A helical protein surface rich in polar side chains poses a chemical problem for a binder: covering it displaces water, and the new contacts must repay that cost. The site studied here, on a bacterial nucleotidyltransferase substrate-binding protein of the HI0074 family, mixed charged groups, amides and threonines with some aromatic and aliphatic side chains. The binder was a 113-residue nanobody (VHH), numbered sequentially along its chain rather than by an antibody convention.

Target sequence: MQDIRWQQRFNNFTRVFQTLTEAVELAQTRELTKLEQQGLIQSFEFTHELAWNVLKDYLQYQGITDLTGSRDATRAAFKNGLIEQGEDWMKMIAARNKTSHTYNLNVATAVAEDILNRFYPAFASMATKFTELSEQQDIDP

Starting nanobody sequence: DVQLQASGGGSVQAGGSLRLSCVASQNVRDFPTIGWYRQVPGSQRERVALIIVSIILYAGSVEGRFTISRDNAKNSIYLQMNNLKPEDSAVYYCRAKDDNNYWGQGTQVTVSS

The predicted pose of the binder on its target:
Amino acid sequence: MQDIRWQQRFNNFTRVFQTLTEAVELAQTRELTKLEQQGLIQSFEFTHELAWNVLKDYLQYQGITDLTGSRDATRAAFKNGLIEQGEDWMKMIAARNKTSHTYNLNVATAVAEDILNRFYPAFASMATKFTELSEQQDIDP
Amino acid sequence: DVQLQASGGGSVQAGGSLRLSCVASQNVRDFPTIGWYRQVPGSQRERVALIIVSIILYAGSVEGRFTISRDNAKNSIYLQMNNLKPEDSAVYYCRAKDDNNYWGQGTQVTVSS
């Protein structure tokens, strides 16, 4: 088996991140409709789910195995220098809790703004870091 | 299988410009990561410029002088190289990555004093 679990998960993350990026770029050109705003939020949720699992998979690959969820994985990833903006990453977890179960326009609008201004840049930073880590595996003799 | 065809290399004097092109057999939009790397004989291949989805990264030694871009309609990746220096001389390889790594065959850039 040549594929490593965190690398496979990271590849999937980049595909979902591309979808989120399209929604973010649309929002930068015009106001989103309510349907599009829900699409942005859903894309964020998928992106975050894959992102924290990439963090967990990488940490487990490095021998850190006592991780019991997104909050633990996020804290350990920050401690180990895999992500920056730890406060923004913790806000992602809170944002997903706020948007589950019930549509609320004020909540959805606030979460959408955080996605554009805080969460998307944090995902971009992670994408950069893990691309560099992946390159070490791809081109290391 | 994905094929990448690199071109645009050549010889130029220091301070000159070159534009490298890389044509893919598939839509370049399908690859979250695309970029240019270079290698001097006896050294490791090094990253020059990368597009990760929407993020553009440059090696510090080329920042401000080189510009990576893509044209999805032409399935092409470009590297505009301005103010070239002798230390930029290398074989330049384009790369596209999804679950797999695909490399172009390389194009030689030679910058003379």

All structures were computed, and every effect on binding was estimated from those models rather than measured. In the starting complex, the nanobody's CDR1 loop lay near target T14 and Q18, and CDR2 reached from F17 and T21 across to T128 and T131. CDR3 met target N11, R15, E135 and D138, while framework residues approached E132 and E135. Each variant carried one change and was compared with the working design, the best sequence up to that point.

## Variant 1: P32→L

With P32→L in CDR1, predicted affinity improved greatly over the starting design. Proline had rested against target T14, whereas leucine extended across N11, T14 and R15. Even polar side chains have carbon segments that can be buried, and leucine's longer reach probably took advantage of them. The backbone hydrogen bond from binder R29 to target Q18 disappeared, but the change was carried forward.

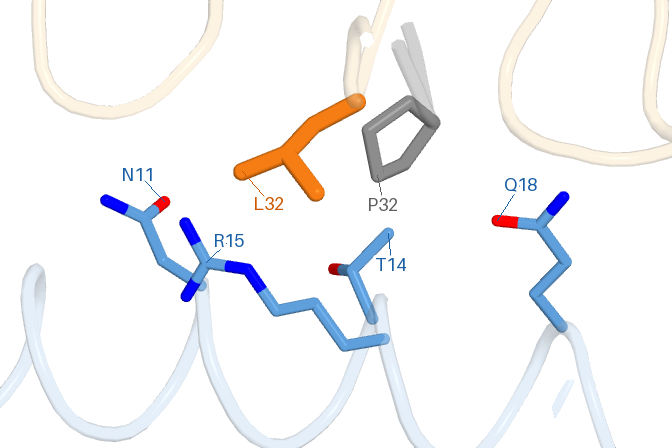
P32→L beside target N11, T14, R15 and Q18, with the old side chain in gray, the new one in orange and target residues in blue. These views use one predicted model apiece and draw its polar contacts as dashes; a bond that most other predictions lack is treated as absent in the text.

## Variant 2: L32→N

Computationally, the binder carrying L32→N bound less well than the working design. Asparagine kept the contact with target T14 but gave up N11 and R15, and a new salt bridge from binder R29 to target E22 did not compensate. Together with the proline result, this suggested that the position benefited from a nonpolar side chain of sufficient reach. L32 stayed.

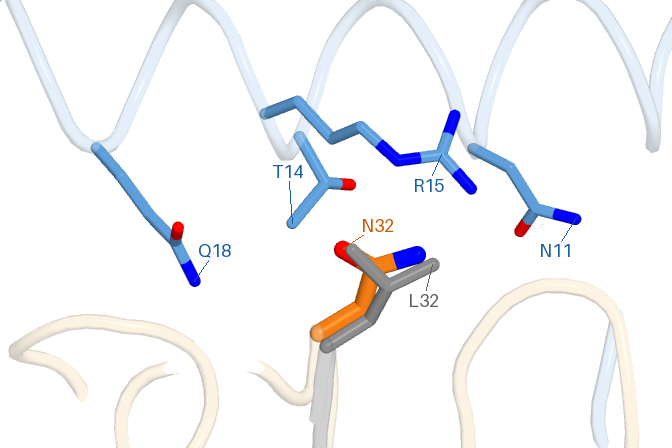
L32→N with target N11, T14, R15 and Q18.

## Variant 3: S54→A

Predicted affinity following S54→A in CDR2 was essentially unchanged. Serine had formed a hydrogen bond with target Y120, while alanine only grazed T21, E25 and Y120. The bond apparently added little, as can happen when water is an equally good partner. Serine was kept.

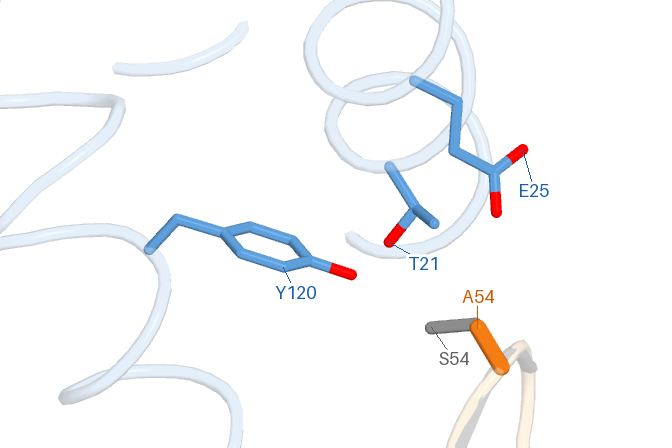
S54→A with target T21, E25 and Y120.

## Variant 4: L57→Y

For L57→Y in CDR2, the predicted consequence was much weaker binding. Leucine had lain against target T128, but tyrosine left it and merely brushed E132. Binder R47 also lost its salt bridge to E132, although it gained contact with target E135, and binder R29 gained bonds to target Q18 and E22. The rigid ring probably could not settle where leucine had fitted. The change was dropped.

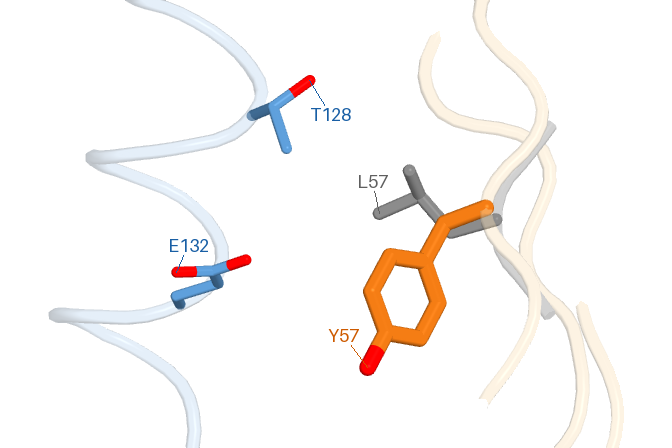
L57→Y with target T128 and E132.

## Variant 5: D99→L

With D99→L in CDR3, modelled affinity fell far below that of the working design. Aspartate had made a hydrogen bond to target N11 and a salt bridge to R15. Leucine still touched N11 but could form neither bond, so the loss most likely reflected the removal of a well-placed carboxylate. D99 was retained.

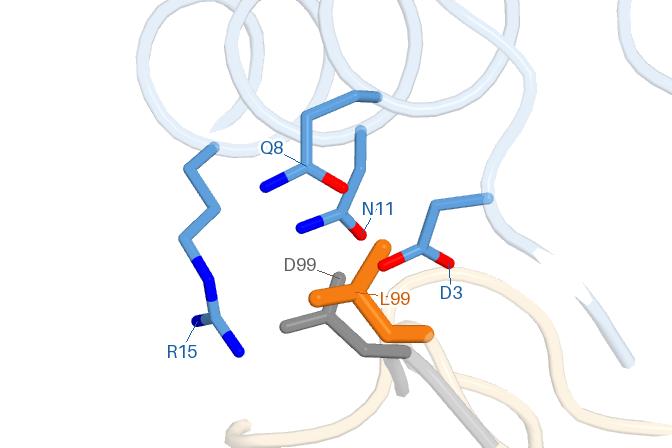
D99→L with target D3, Q8, N11 and R15.

## Variant 6: V53→Q

In the calculations, the binder carrying V53→Q in CDR2 bound far less favorably. Valine had nestled among target F17, Q18 and T21. The glutamine variant could not be placed reliably on the target, so its contacts were unknown. A longer, polar side chain plausibly suited this space less well than a compact hydrophobic one, and valine stayed.

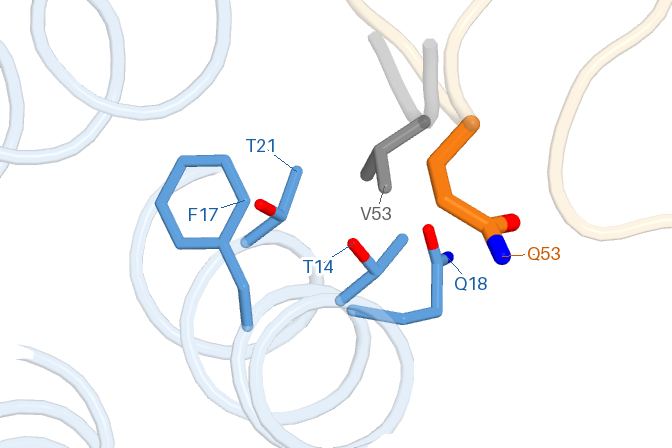
V53→Q with target T14, F17, Q18 and T21.

## Variant 7: N101→I

Predicted affinity following N101→I in CDR3 was higher. Asparagine had only skimmed target D138, whereas isoleucine lay firmly against it. Isoleucine cannot pair with a charge, so any direct benefit presumably came from closer shape fit. A salt bridge from binder R29 to target E22 also appeared. This variant became the working design.

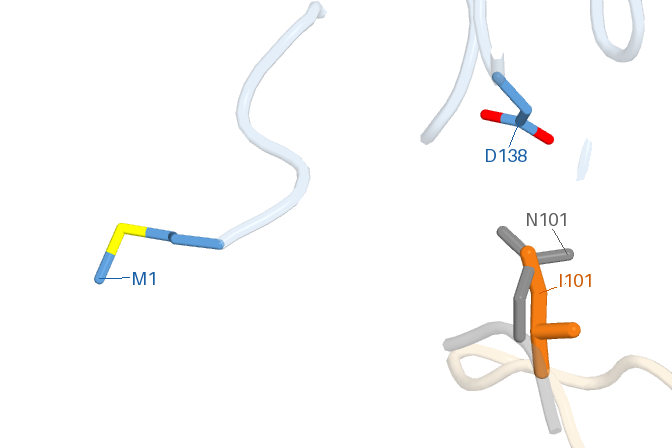
N101→I with target M1 and D138.

## Variant 8: R29→Q

Binding was predicted to hold after R29→Q in CDR1. In the working design, arginine made a backbone hydrogen bond to target Q18 and the salt bridge to E22, while glutamine made only glancing contact with Q18. Both bonds had come and gone in earlier models and appeared to contribute little. R29 was left in place.

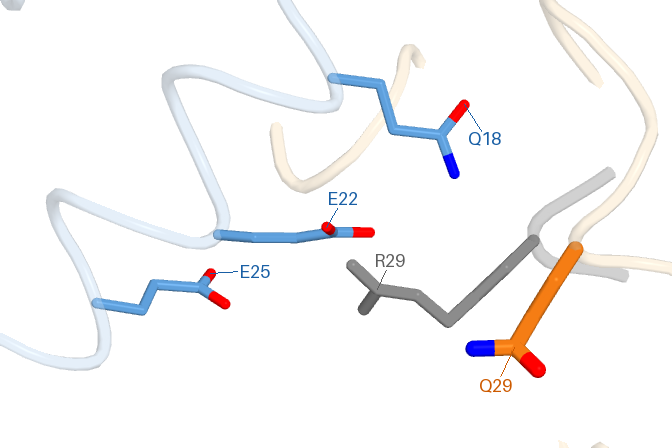
R29→Q with target Q18, E22 and E25.

## Variant 9: L57→A

With L57→A, computed affinity declined relative to the working design. Leucine's contact with target T128 was lost, and alanine found no lasting partner, probably because it was too short. A new hydrogen bond from binder S54 to target E25 did not make up the difference. Leucine was kept.

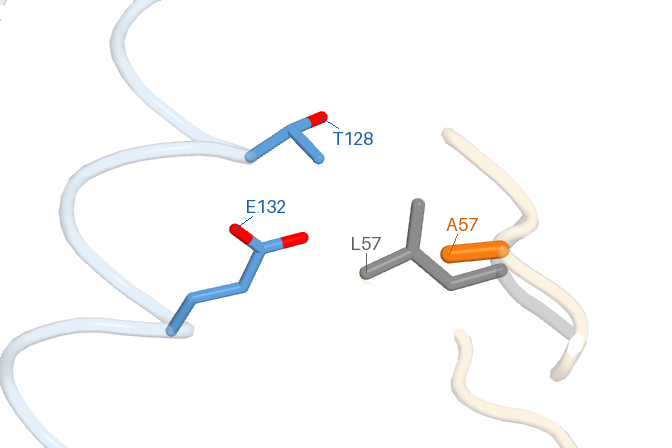
L57→A with target T128 and E132.

## Variant 10: T33→Q

In the models, the binder carrying T33→Q in CDR1 bound comparably to the working design. Threonine had lightly touched target T131, and glutamine touched F10 and T131 just as lightly. Added contacts from binder R47 to target E135 and from binder L57 to target T131 brought no evident benefit. The change was not adopted.

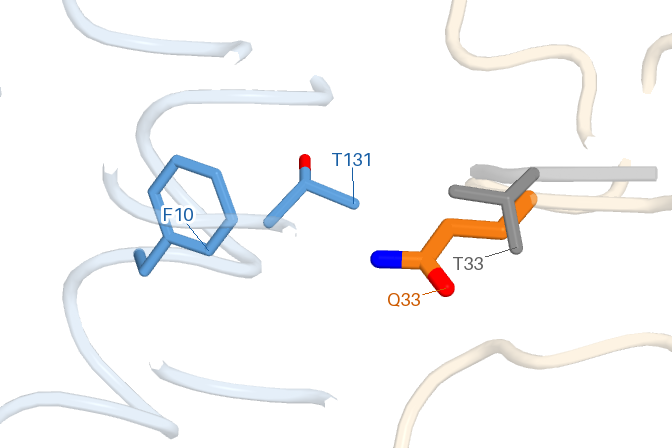
T33→Q with target F10 and T131.

## Variant 11: L57→Y

Predicted affinity following L57→Y, now made in the design containing I101, was much lower. Tyrosine again exchanged leucine's contact with target T128 for a marginal one with E132. No loss of the binder R47 salt bridge accompanied it this time, which pointed to the ring's own fit as the likelier cause. L57 remained.

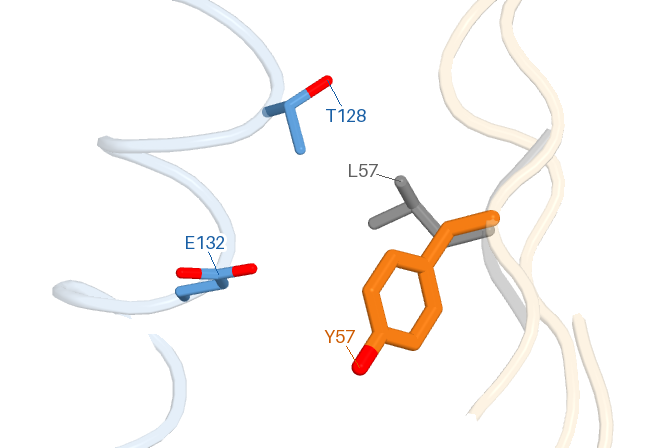
L57→Y in the I101 background, with target T128 and E132.

## Variant 12: I52→Q

For I52→Q in CDR2, the prediction was little change in binding. Isoleucine had contacted target T131; glutamine kept that contact and also reached T14, forming a hydrogen bond with it.

The surrounding interface shifted as well. Binder L50 met target E135, binder I55 gained T128 but lost F17, binder L57 moved from T128 to T131, and binder R47 lost its salt bridge to E135. Gains and losses may have cancelled, and isoleucine was kept.

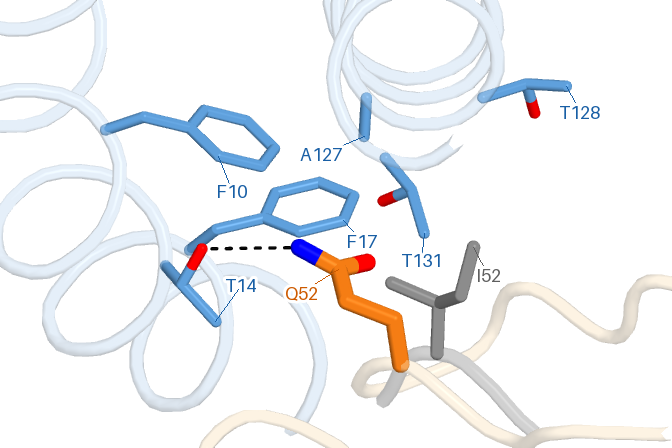
I52→Q with target F10, T14, F17, A127, T128 and T131.

## Variant 13: R29→G

With R29→G, predicted affinity stayed near that of the working design. Glycine replaced arginine's bonds to target Q18 and E22 with no persistent contact, while binder R47 gained contact with target E135. That the entire side chain could be removed was further evidence that it mattered little. The working design was unchanged.

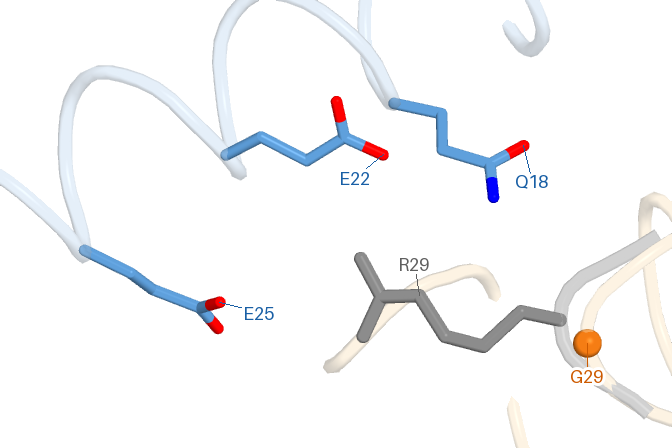
R29→G with target Q18, E22 and E25.

## Variant 14: L57→R

Computationally, the binder carrying L57→R bound about as well as the working design. Arginine lay against target T128 as leucine had, presumably through the carbon portion of its side chain. The position thus seemed to need reach and some flexibility, since short alanine and rigid tyrosine had both lost this contact. With no advantage to arginine, leucine stayed.

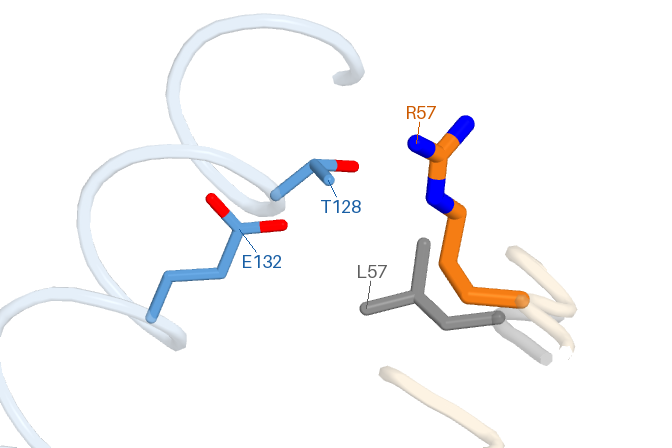
L57→R with target T128 and E132.

## Variant 15: R29→H

Modelled affinity following R29→H was about the same. Histidine made only faint contact with target Q18, in place of arginine's bonds to Q18 and E22. Like glutamine and glycine, it was tolerated without benefit and was not carried forward.

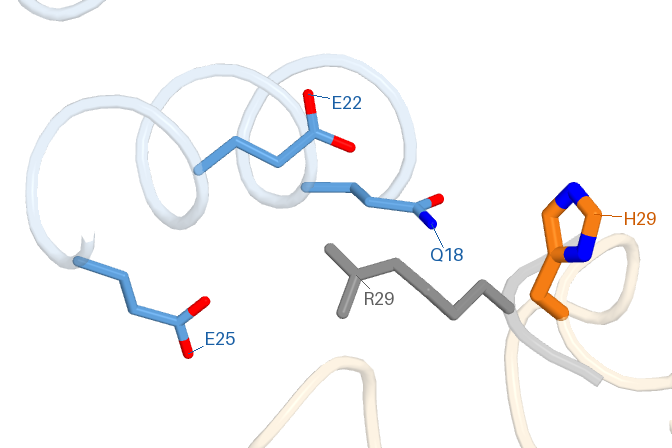
R29→H with target Q18, E22 and E25.

## Variant 16: I52→Y

For I52→Y, the predicted consequence was improved binding. Where isoleucine had met target T131, tyrosine lay against F10, T14, F17 and A127 and formed a hydrogen bond with T14. Binder L57 gained contact with target T131, and the salt bridge from binder R29 to target E22 lapsed.

Glutamine had also bonded to T14 without a net gain, so the advantage probably came from the ring filling the nonpolar patch around the target's phenylalanines. This variant became the working design.

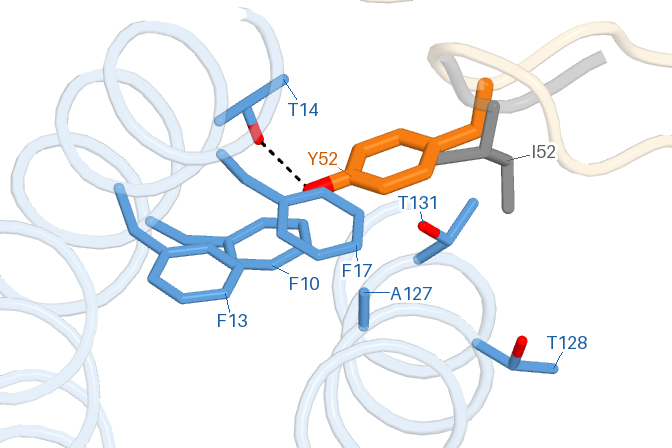
I52→Y with target F10, F13, T14, F17, A127, T128 and T131.

## Variant 17: F31→N

With F31→N in CDR1, predicted affinity dropped sharply. Phenylalanine had made only slight contact with target Q18, yet the asparagine variant gave no trustworthy binding arrangement. The contacts did not explain this result, though the ring may have supported the shape of the loop. F31 was retained.

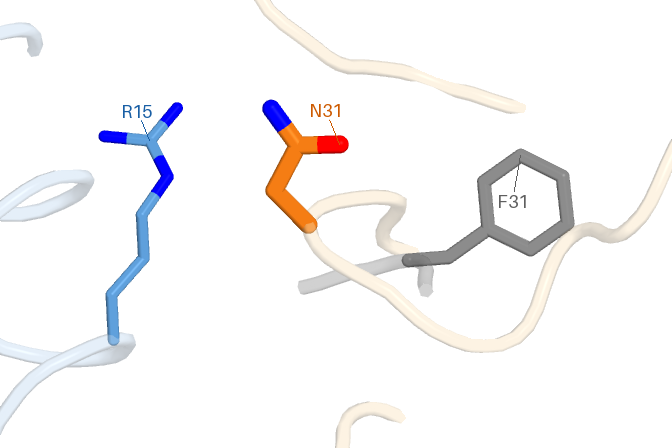
F31→N with target R15.

## The final design and what the target favors

The best design overall was variant 16, which combined P32→L, N101→I and I52→Y. Its interface was modelled with confidence, and it was predicted to bind far better than the starting nanobody.

Final nanobody sequence: DVQLQASGGGSVQAGGSLRLSCVASQNVRDFLTIGWYRQVPGSQRERVALIYVSIILYAGSVEGRFTISRDNAKNSIYLQMNNLKPEDSAVYYCRAKDDNIYWGQGTQVTVSS

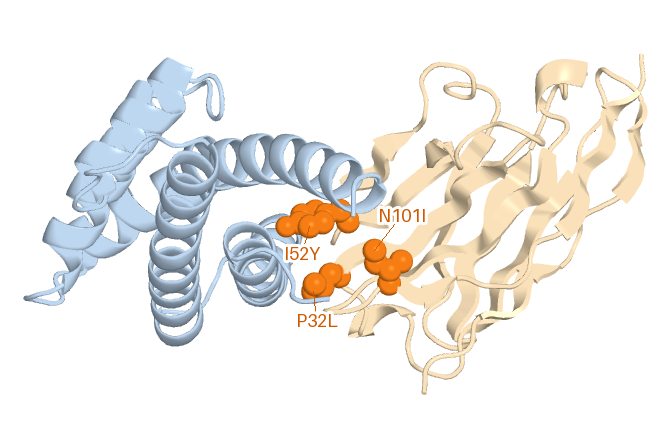
The whole final complex, with the target in pale blue, the binder in pale orange and the side chains that differ from the start as orange spheres.

The predictions favored close-fitting, largely nonpolar side chains over this mostly polar site. On the binder, these were leucine at 32 across target N11, T14 and R15; tyrosine at 52 against F10, T14, F17 and A127; compact valine at 53 among F17, Q18 and T21; and isoleucine at 101 against D138. Position 57 was best served by leucine or arginine, able to reach the helix bearing target T128 and T131.

Among the polar contacts tested, the models depended most on binder D99, whose carboxylate engaged target N11 and R15. In the final complex, binder Y37 and R47 also bonded to target E135, R95 and K97 paired with D138, and I55 rested against A124, although none of these residues was varied. Binder positions 29, 33 and 54 tolerated the changes tried and offered no gain.

The predictions argued against polar amides at binder positions 32 and 53, tyrosine or alanine at 57, a hydrophobic replacement for D99, and exchanging the aromatic F31 for asparagine. Overall, they favored a binder that covered the target's exposed carbon surfaces snugly while keeping an acidic partner for its R15.